Nanobody design against O67189

The target is the protein with UniProt accession O67189.

Target sequence: METTIFQFQKTFFTKPPKERVFVLHGEEQYLIRTFLSKLKEKYGENYTVLWGDEISEEEFYTALSETSIFGGSKEKAVVIYNFGDFLKKLGRKKKEKERLIKVLRNVKSNYVFIVYDAKLQKQELSSEPLKSVASFGGIVVANRLSKERIKQLVLKKFKEKGINVENDALEYLLQLTGYNLMELKLEVEKLIDYASEKKILTLDEVKRVAFSVSENVNVFEFVDLLLLKDYEKALKVLDSLISFGIHPLQIMKILSSYALKLYTLKRLEEKGEDLNKAMESVGIKNNFLKMKFKSYLKANSKEDLKNLILSLQRIDAFSKLYFQDTVQLLRDFLTSRLEREVVKNTSHGG

Starting nanobody, numbered sequentially rather than by an antibody scheme: QVQLQESGGGLVQPGGSLRLSCAASGFTFSSYEMSWVRQAPGEGREWVSYISDSGGYTYYADSVKGRFTIARDNVKNTLYLLMDSLKSDDTAVYYCAKEDYSWDYSGYFDYWGQGTQVTVSS

In silico complex, binder last:
């Protein structure tokens, strides 16, 4: 059988199917993790984890065939990680694959969950042993929910709690989390607690309360601080991004994109184009982003943006041609800008 | 408003075939998973079959696997259940059900049709 993780979770925990072996795969690993957490809660001490890269063939087959001695006839849930590595140990020998398929087909007392950390391609699903598992067991996919379904889920949750969320606040929250299911769930629950008395959420309130540690959030916060010339806070956020393992290329991509859009908007304003229309022409259609870009345009002259673009191009070139540390180049850039701001402020305050 | 209207039920001999249809309106049909659910006289509701929004994934209760086929037409906003090799145990009111997700990301049914009667008797 083939199904989605949403359908499978619904049926497995109420009236489980007769099949005993399931493959879990997909792009949305958080949904698989959620299912396995519920599975562990249900099975307790009868929940067993096998690591395909660490376990021998004999131990693997023993674990699949083992009936529970603890608790008498109680079934077990056997969860297998790194099954691809286990398959590599078997090699290309036809007899070993046939044995594996036979053992999996004959699982009677236990449930077996083969967990992949990515979405499997159709070619892999059509190959043994997974082709056979599809016939006597099941293939369960954890696909991403569409952005529209995620938006409706969030909106429904706020309405369920009687909370009125402004449209720009909702769009900000979705962009802030990058439509990431784990981050979104945490942030929405915090916002519900915050708005439990007022029953209203504005953009400013979401900005204050929805403070996420997600990788996407931290990168946009860094870009925001940099473009608003808060170089001291930008340096702190940059250090946080690196400590969380954010790739410097992602930071450079987002910052460069914003800088180029802002420079283009300055040029279009000089030609007399309506700013709102100009923003849409460079792909800025969301009202929240339009408001943020208006702030960035106010904070940065055309010369500021030109210099930023040239600096980013230099950082990118030095990273690629001379193998210099992109993070250190960004730090040096921000430190230089911070030092200029200190000099400027003491001269004007003077 | 969400509306689901089933049709195609009737009286059939054992071993016969029926095709049920469900016309959907009031929502973006192609964005939602759909299910068939049945209720036999004096019994609770029994889930029968599921289809993903694109139609790429289908799933069947053991009692109907191999005999029933679920399908959808996202252009005509119509859900189908092709029932073959019908048995007396298949006698029930068949409902079309729209699926959604709870906040904990588990599926549930948020809207139901009025149902269509299927009777399998000699």

All structures and binding effects here are computed, not measured.

Round 1 mutates the binder's Ser31 to Tyr, Tyr32 to Ala, Tyr50 to Gln and Trp103 to Val. Computed binding goes down, and the starting design stays. Originally, Ser31 and Tyr32 in CDR1 meet target Arg149, and Tyr50 in CDR2 lies against target Thr4 and Gln7. Trp103 in CDR3 sits among target Leu153, Val154, Lys157, Lys185 and Val188 and hydrogen bonds to Glu189. The mutant cannot be placed reliably, so lost aromatic packing is only a plausible cause.

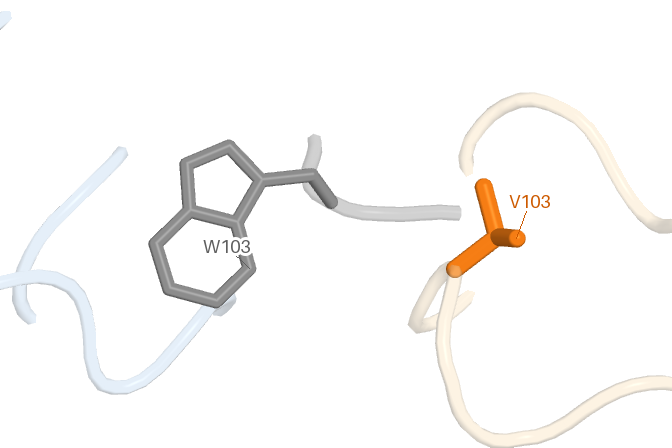
Trp103 to Val, with the old binder overlaid on the new pose: old side chains are gray, new ones orange, and target residues, where near enough to draw, blue. Each close-up shows one of several predicted models, with close polar atoms joined by dashes; the discussion ignores those that don't recur across predictions.

Round 2 changes Glu33 to Asp, Tyr57 to Ser, Ser102 to Asp, Tyr105 to Phe and Tyr111 to His. Predicted affinity increases greatly, and all five are carried forward. In CDR3, Phe105 gives up the tyrosine's hydrogen bond to the backbone of target Leu181, but stays against Tyr30, Leu31, Leu153 and Leu181 and adds Thr34. This largely nonpolar pocket may prefer a ring without a hydroxyl. Asp33 keeps the salt bridge to target Arg149, while Ser57 loses the tyrosine's packing against target Thr3, Thr4 and Val141. Binder positions 102 and 111 make little or no contact. No single mutation can be credited.

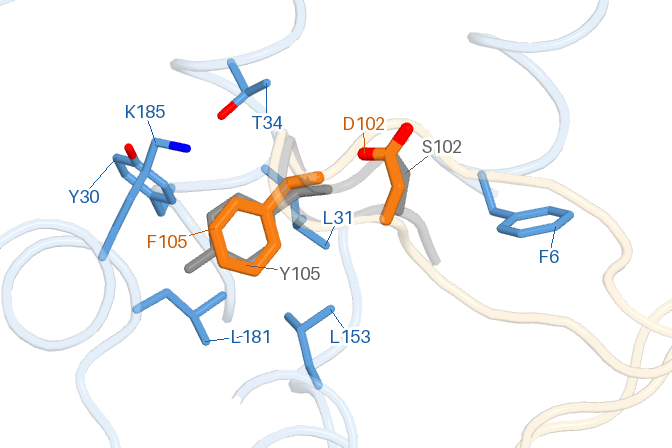
Tyr105 to Phe and Ser102 to Asp, with target residues including Tyr30, Leu31, Thr34, Leu153 and Leu181.

Round 3 tries Tyr50 to Ser and Asp53 to Tyr, both in CDR2. The pair scores far below the best design so far. Tyr50 rests on target Thr4 and hydrogen bonds to Asn143, whereas the serine bonds to target Lys10. Tyr53 reaches target Gln152, but the binder shifts and loses CDR1 contacts with target Ser146, Glu148 and Arg149.

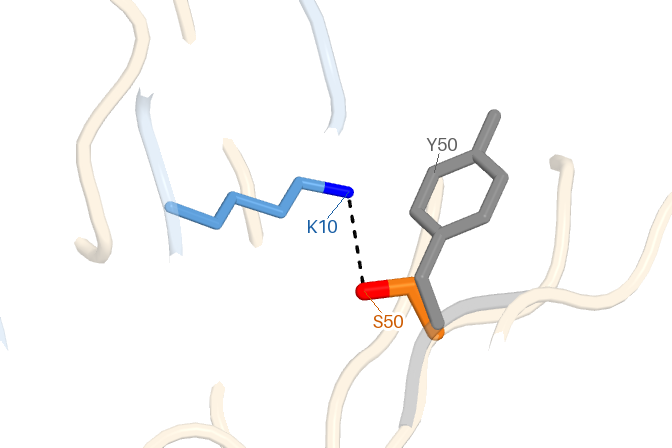
Tyr50 to Ser beside target Lys10, with the old binder overlaid on the new pose.

Round 4 combines Tyr50 to Ser, Ser57 to His and Ser106 to Asp. Predicted affinity is much lower. His57 meets target Glu2 and Thr4, and Asp106 in CDR3 turns a hydrogen bond with target Lys38 into a salt bridge. However, Ser50 only grazes the target, the binder moves again, and Asp33 separates from target Arg149.

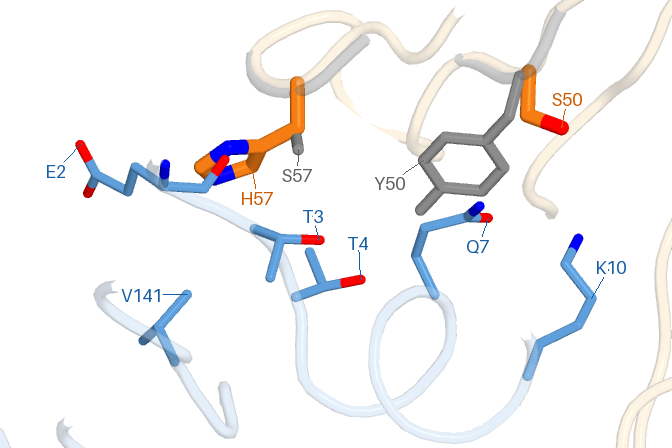
Tyr50 to Ser and Ser57 to His near target Glu2, Thr4, Gln7 and Lys10, with the old binder overlaid on the new pose.

Round 5 makes just Tyr50 to Ser and Ser57 to His. This is predicted to destabilize the complex greatly, so the drop does not require Asp106. No dependable pose emerges, leaving the new contacts unknown.

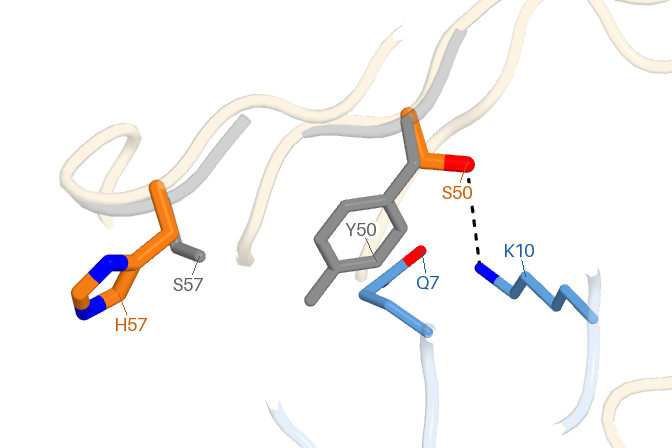
Tyr50 to Ser and Ser57 to His near target Gln7 and Lys10, with the old binder overlaid on the new pose.

Round 6 mutates Asp33 to Met, Asp100 to Glu and Gly107 to Ala. Computed binding goes down sharply. Met33 trades the salt bridge with target Arg149 for contact with Leu145, and Glu100 in CDR3 takes up that arginine. Ala107 settles against target Phe6 and Lys10. Meanwhile, binder Tyr101 loses its packing with target Arg149, and binder Phe105 with target Leu153. Disturbing these rings may cost more than the new contacts supply.

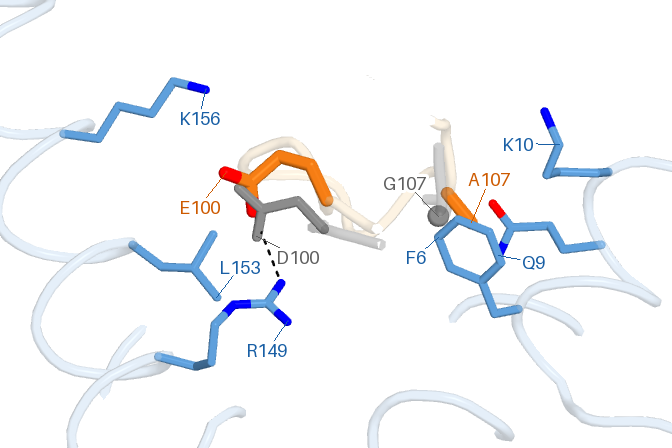
Gly107 to Ala and Asp100 to Glu, with target Phe6, Gln9, Lys10, Arg149, Leu153 and Lys156.

Round 7 pairs Asp33 to Trp with Tyr50 to Ser. Predicted affinity decreases steeply, and the binder's placement is uncertain. The mutations remove both an acidic partner for target Arg149 and the ring against target Thr4. Every replacement of Tyr50 comes with a shifted or unreliable pose, suggesting that it helps seat the binder, though none is made alone.

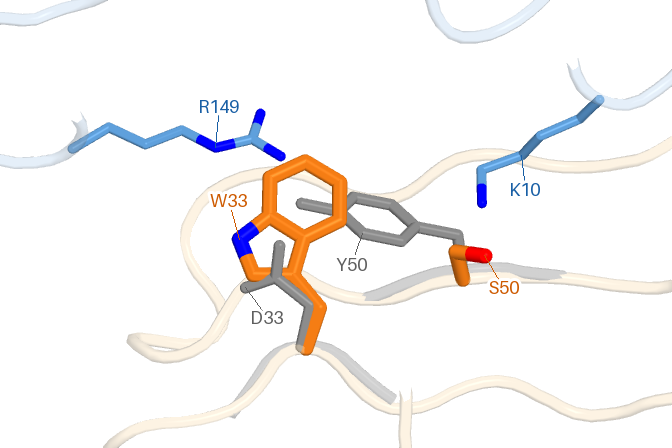
Tyr50 to Ser and Asp33 to Trp near target Lys10 and Arg149, with the old binder overlaid on the new pose.

Round 8 changes Asp62 to Lys, Tyr101 to Phe, Asp104 to Glu, Ser106 to Thr and Gly107 to Ala. The variant scores above the round 2 design and becomes the best design so far. Lys62 in the framework forms a salt bridge with target Glu19. Phe101 keeps target Phe6, Leu145 and Arg149 as neighbors and exchanges Leu31 for Leu153. Glu104 retains the salt bridge to target Lys185 and adds a backbone hydrogen bond to Lys38, although it approaches the target's similarly charged Glu189. Thr106 makes only light contact.

Ala107 fills space against target Phe6 and Lys10, which glycine hardly reaches, and makes a backbone hydrogen bond to Gln9. It does the same in round 6, so these contacts do not guarantee a gain. Elsewhere, binder Glu99 gains a salt bridge with target Lys10, and binder Asp33 loses its own with target Arg149.

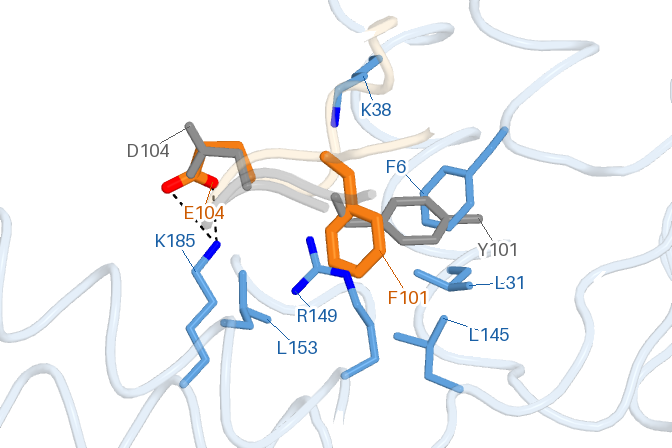
Tyr101 to Phe and Asp104 to Glu, with target residues including Phe6, Lys38, Leu145, Arg149, Leu153 and Lys185.

Round 9 tries Asp53 to Gln and Phe105 to Tyr. Predicted affinity is far lower. Gln53 loses the aspartate's hydrogen bond to target Ser146. Tyr105 again bonds to the backbone of target Leu181 but loses contact with Phe6 and Gln9, and binder Asp100 loses its salt bridges to target Arg149 and Lys156. Together with round 2, this suggests that the hydroxyl fits poorly here, although neither round isolates it.

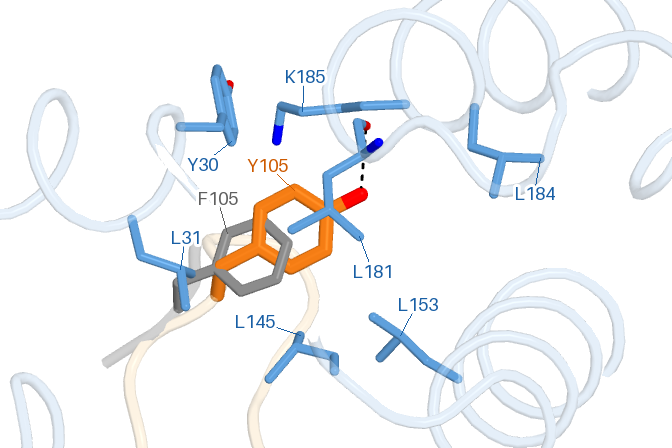
Phe105 to Tyr, with target residues including Tyr30, Leu31, Leu153 and Leu181.

Round 10 mutates Asp33 to Glu alone. Computed binding is essentially unchanged, and Asp33 stays. The longer side chain restores the salt bridge to target Arg149, while binder Tyr108 loses its hydrogen bond to target Lys156. The arginine already pairs with binder Asp100, so another acid may add little.

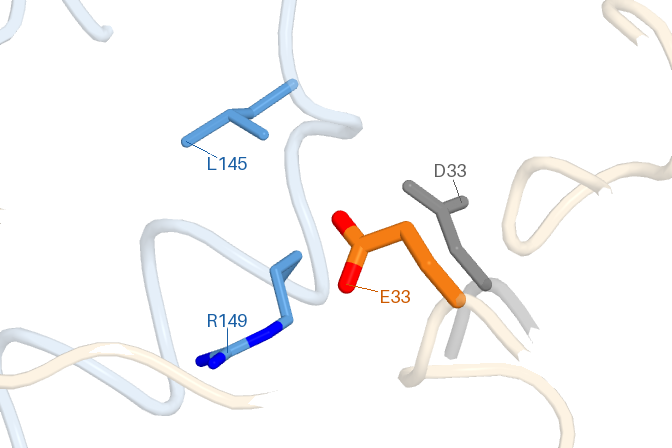
Asp33 to Glu, with target Leu145 and Arg149.

Round 11 combines Asp33 to Glu, Ser57 to Glu and Lys98 to Arg. It scores about level with the best design so far and is not kept. Glu33 pairs with target Arg149 and Glu57 with target Lys119, while Arg98 in CDR3 makes no lasting contact. The new salt bridges may only just repay the cost of taking their charges out of water.

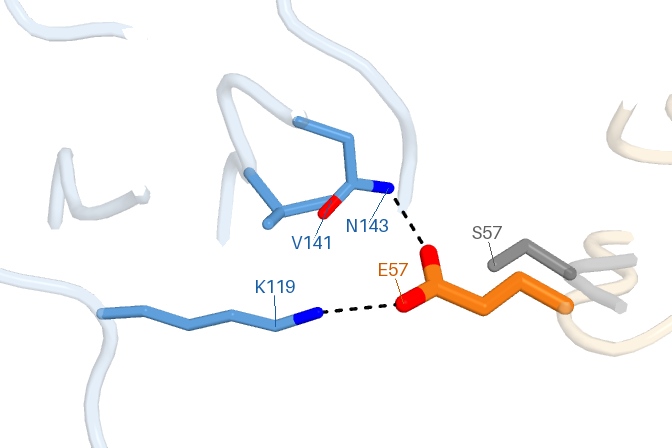
Ser57 to Glu, with target Lys119, Val141 and Asn143.

Round 12 changes Lys62 to Asp, Lys98 to Arg and Glu104 to Asp. Predicted affinity decreases. Asp104 keeps the bonds to target Lys38 and Lys185, and Arg98 again has no steady partner on the target. The likeliest cause is Asp62, which replaces attraction to target Glu19 with repulsion, but it is not tested separately.

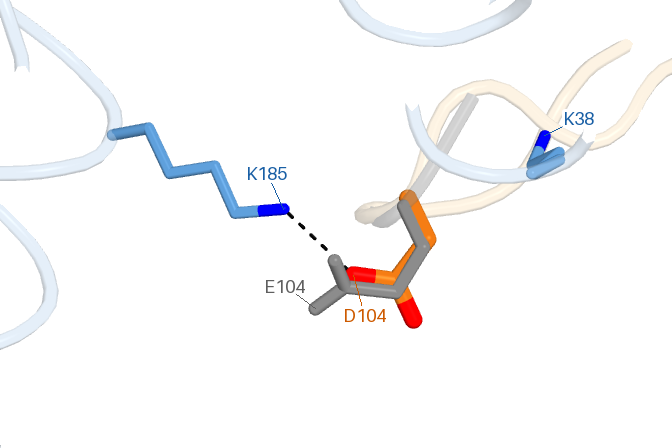
Glu104 to Asp, with target Lys38 and Lys185.

Round 13 mutates Phe109 to Trp in CDR3. It is predicted to stabilize the complex slightly and is carried forward. Both rings lie against target Lys10, and the larger indole may cover the lysine better. A salt bridge between binder Lys65 and target Glu2 is lost.

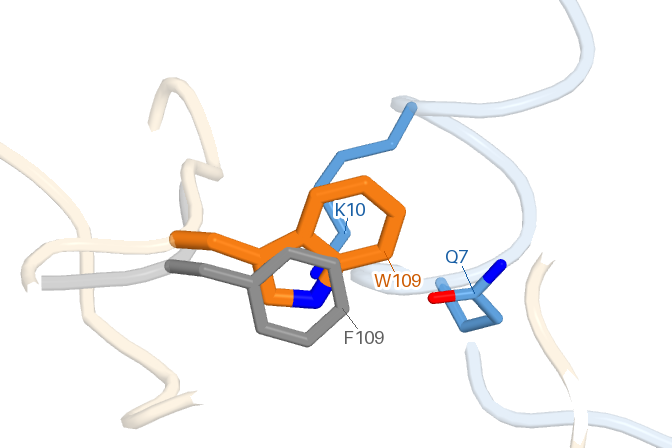
Phe109 to Trp, with target Gln7 and Lys10.

Round 14 mutates Thr106 to Asp. Computed binding goes down, so Thr106 stays. The hydrogen bond that threonine now makes to target Lys38 becomes a salt bridge, and other interactions appear elsewhere. These contacts do not explain the decline.

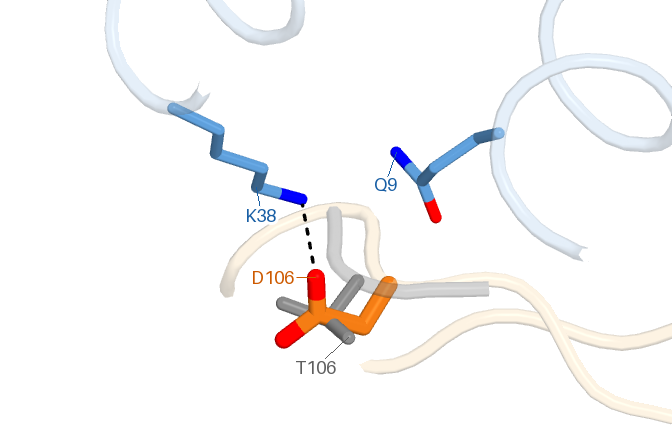
Thr106 to Asp, with target Gln9 and Lys38.

The best design overall carries the mutations of rounds 2, 8 and 13. Its predicted affinity is far higher than that of the starting design, and its interface is modelled with confidence.

Final sequence: QVQLQESGGGLVQPGGSLRLSCAASGFTFSSYDMSWVRQAPGEGREWVSYISDSGGSTYYAKSVKGRFTIARDNVKNTLYLLMDSLKSDDTAVYYCAKEDFDWEFTAYWDHWGQGTQVTVSS

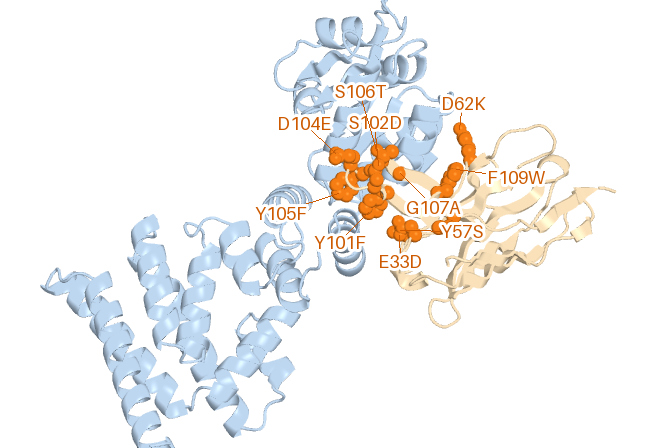
The whole final complex, with the target pale blue, the binder pale orange and side chains that differ from the start as orange spheres.

The predictions favor a binder whose CDR3 carries most of the interface through nonpolar side chains. Phe101 lies against target Phe6 and Leu145, Trp103 against target Leu153, Val154 and Val188, and Phe105 against target Tyr30, Leu31 and Leu181. A small Ala107 and a large Trp109 cover target Lys10, the tryptophan being the only gain shown in isolation. Around this core, the binder's acidic Glu99, Asp100 and Glu104 meet the target's basic Lys10, Arg149, Lys156 and Lys185. In CDR2, Tyr50 and Tyr59 rest near the target's N-terminus, and Asp53 hydrogen bonds to target Ser146.

On the binder, the predictions disfavor Asp at 106. On evidence from combined mutations, they also disfavor replacing Tyr50 or Trp103, a bulky nonpolar residue at 33, Tyr at 105 and Asp at 62. Either acid serves at 33, and extra salt bridges do not by themselves ensure higher predicted affinity.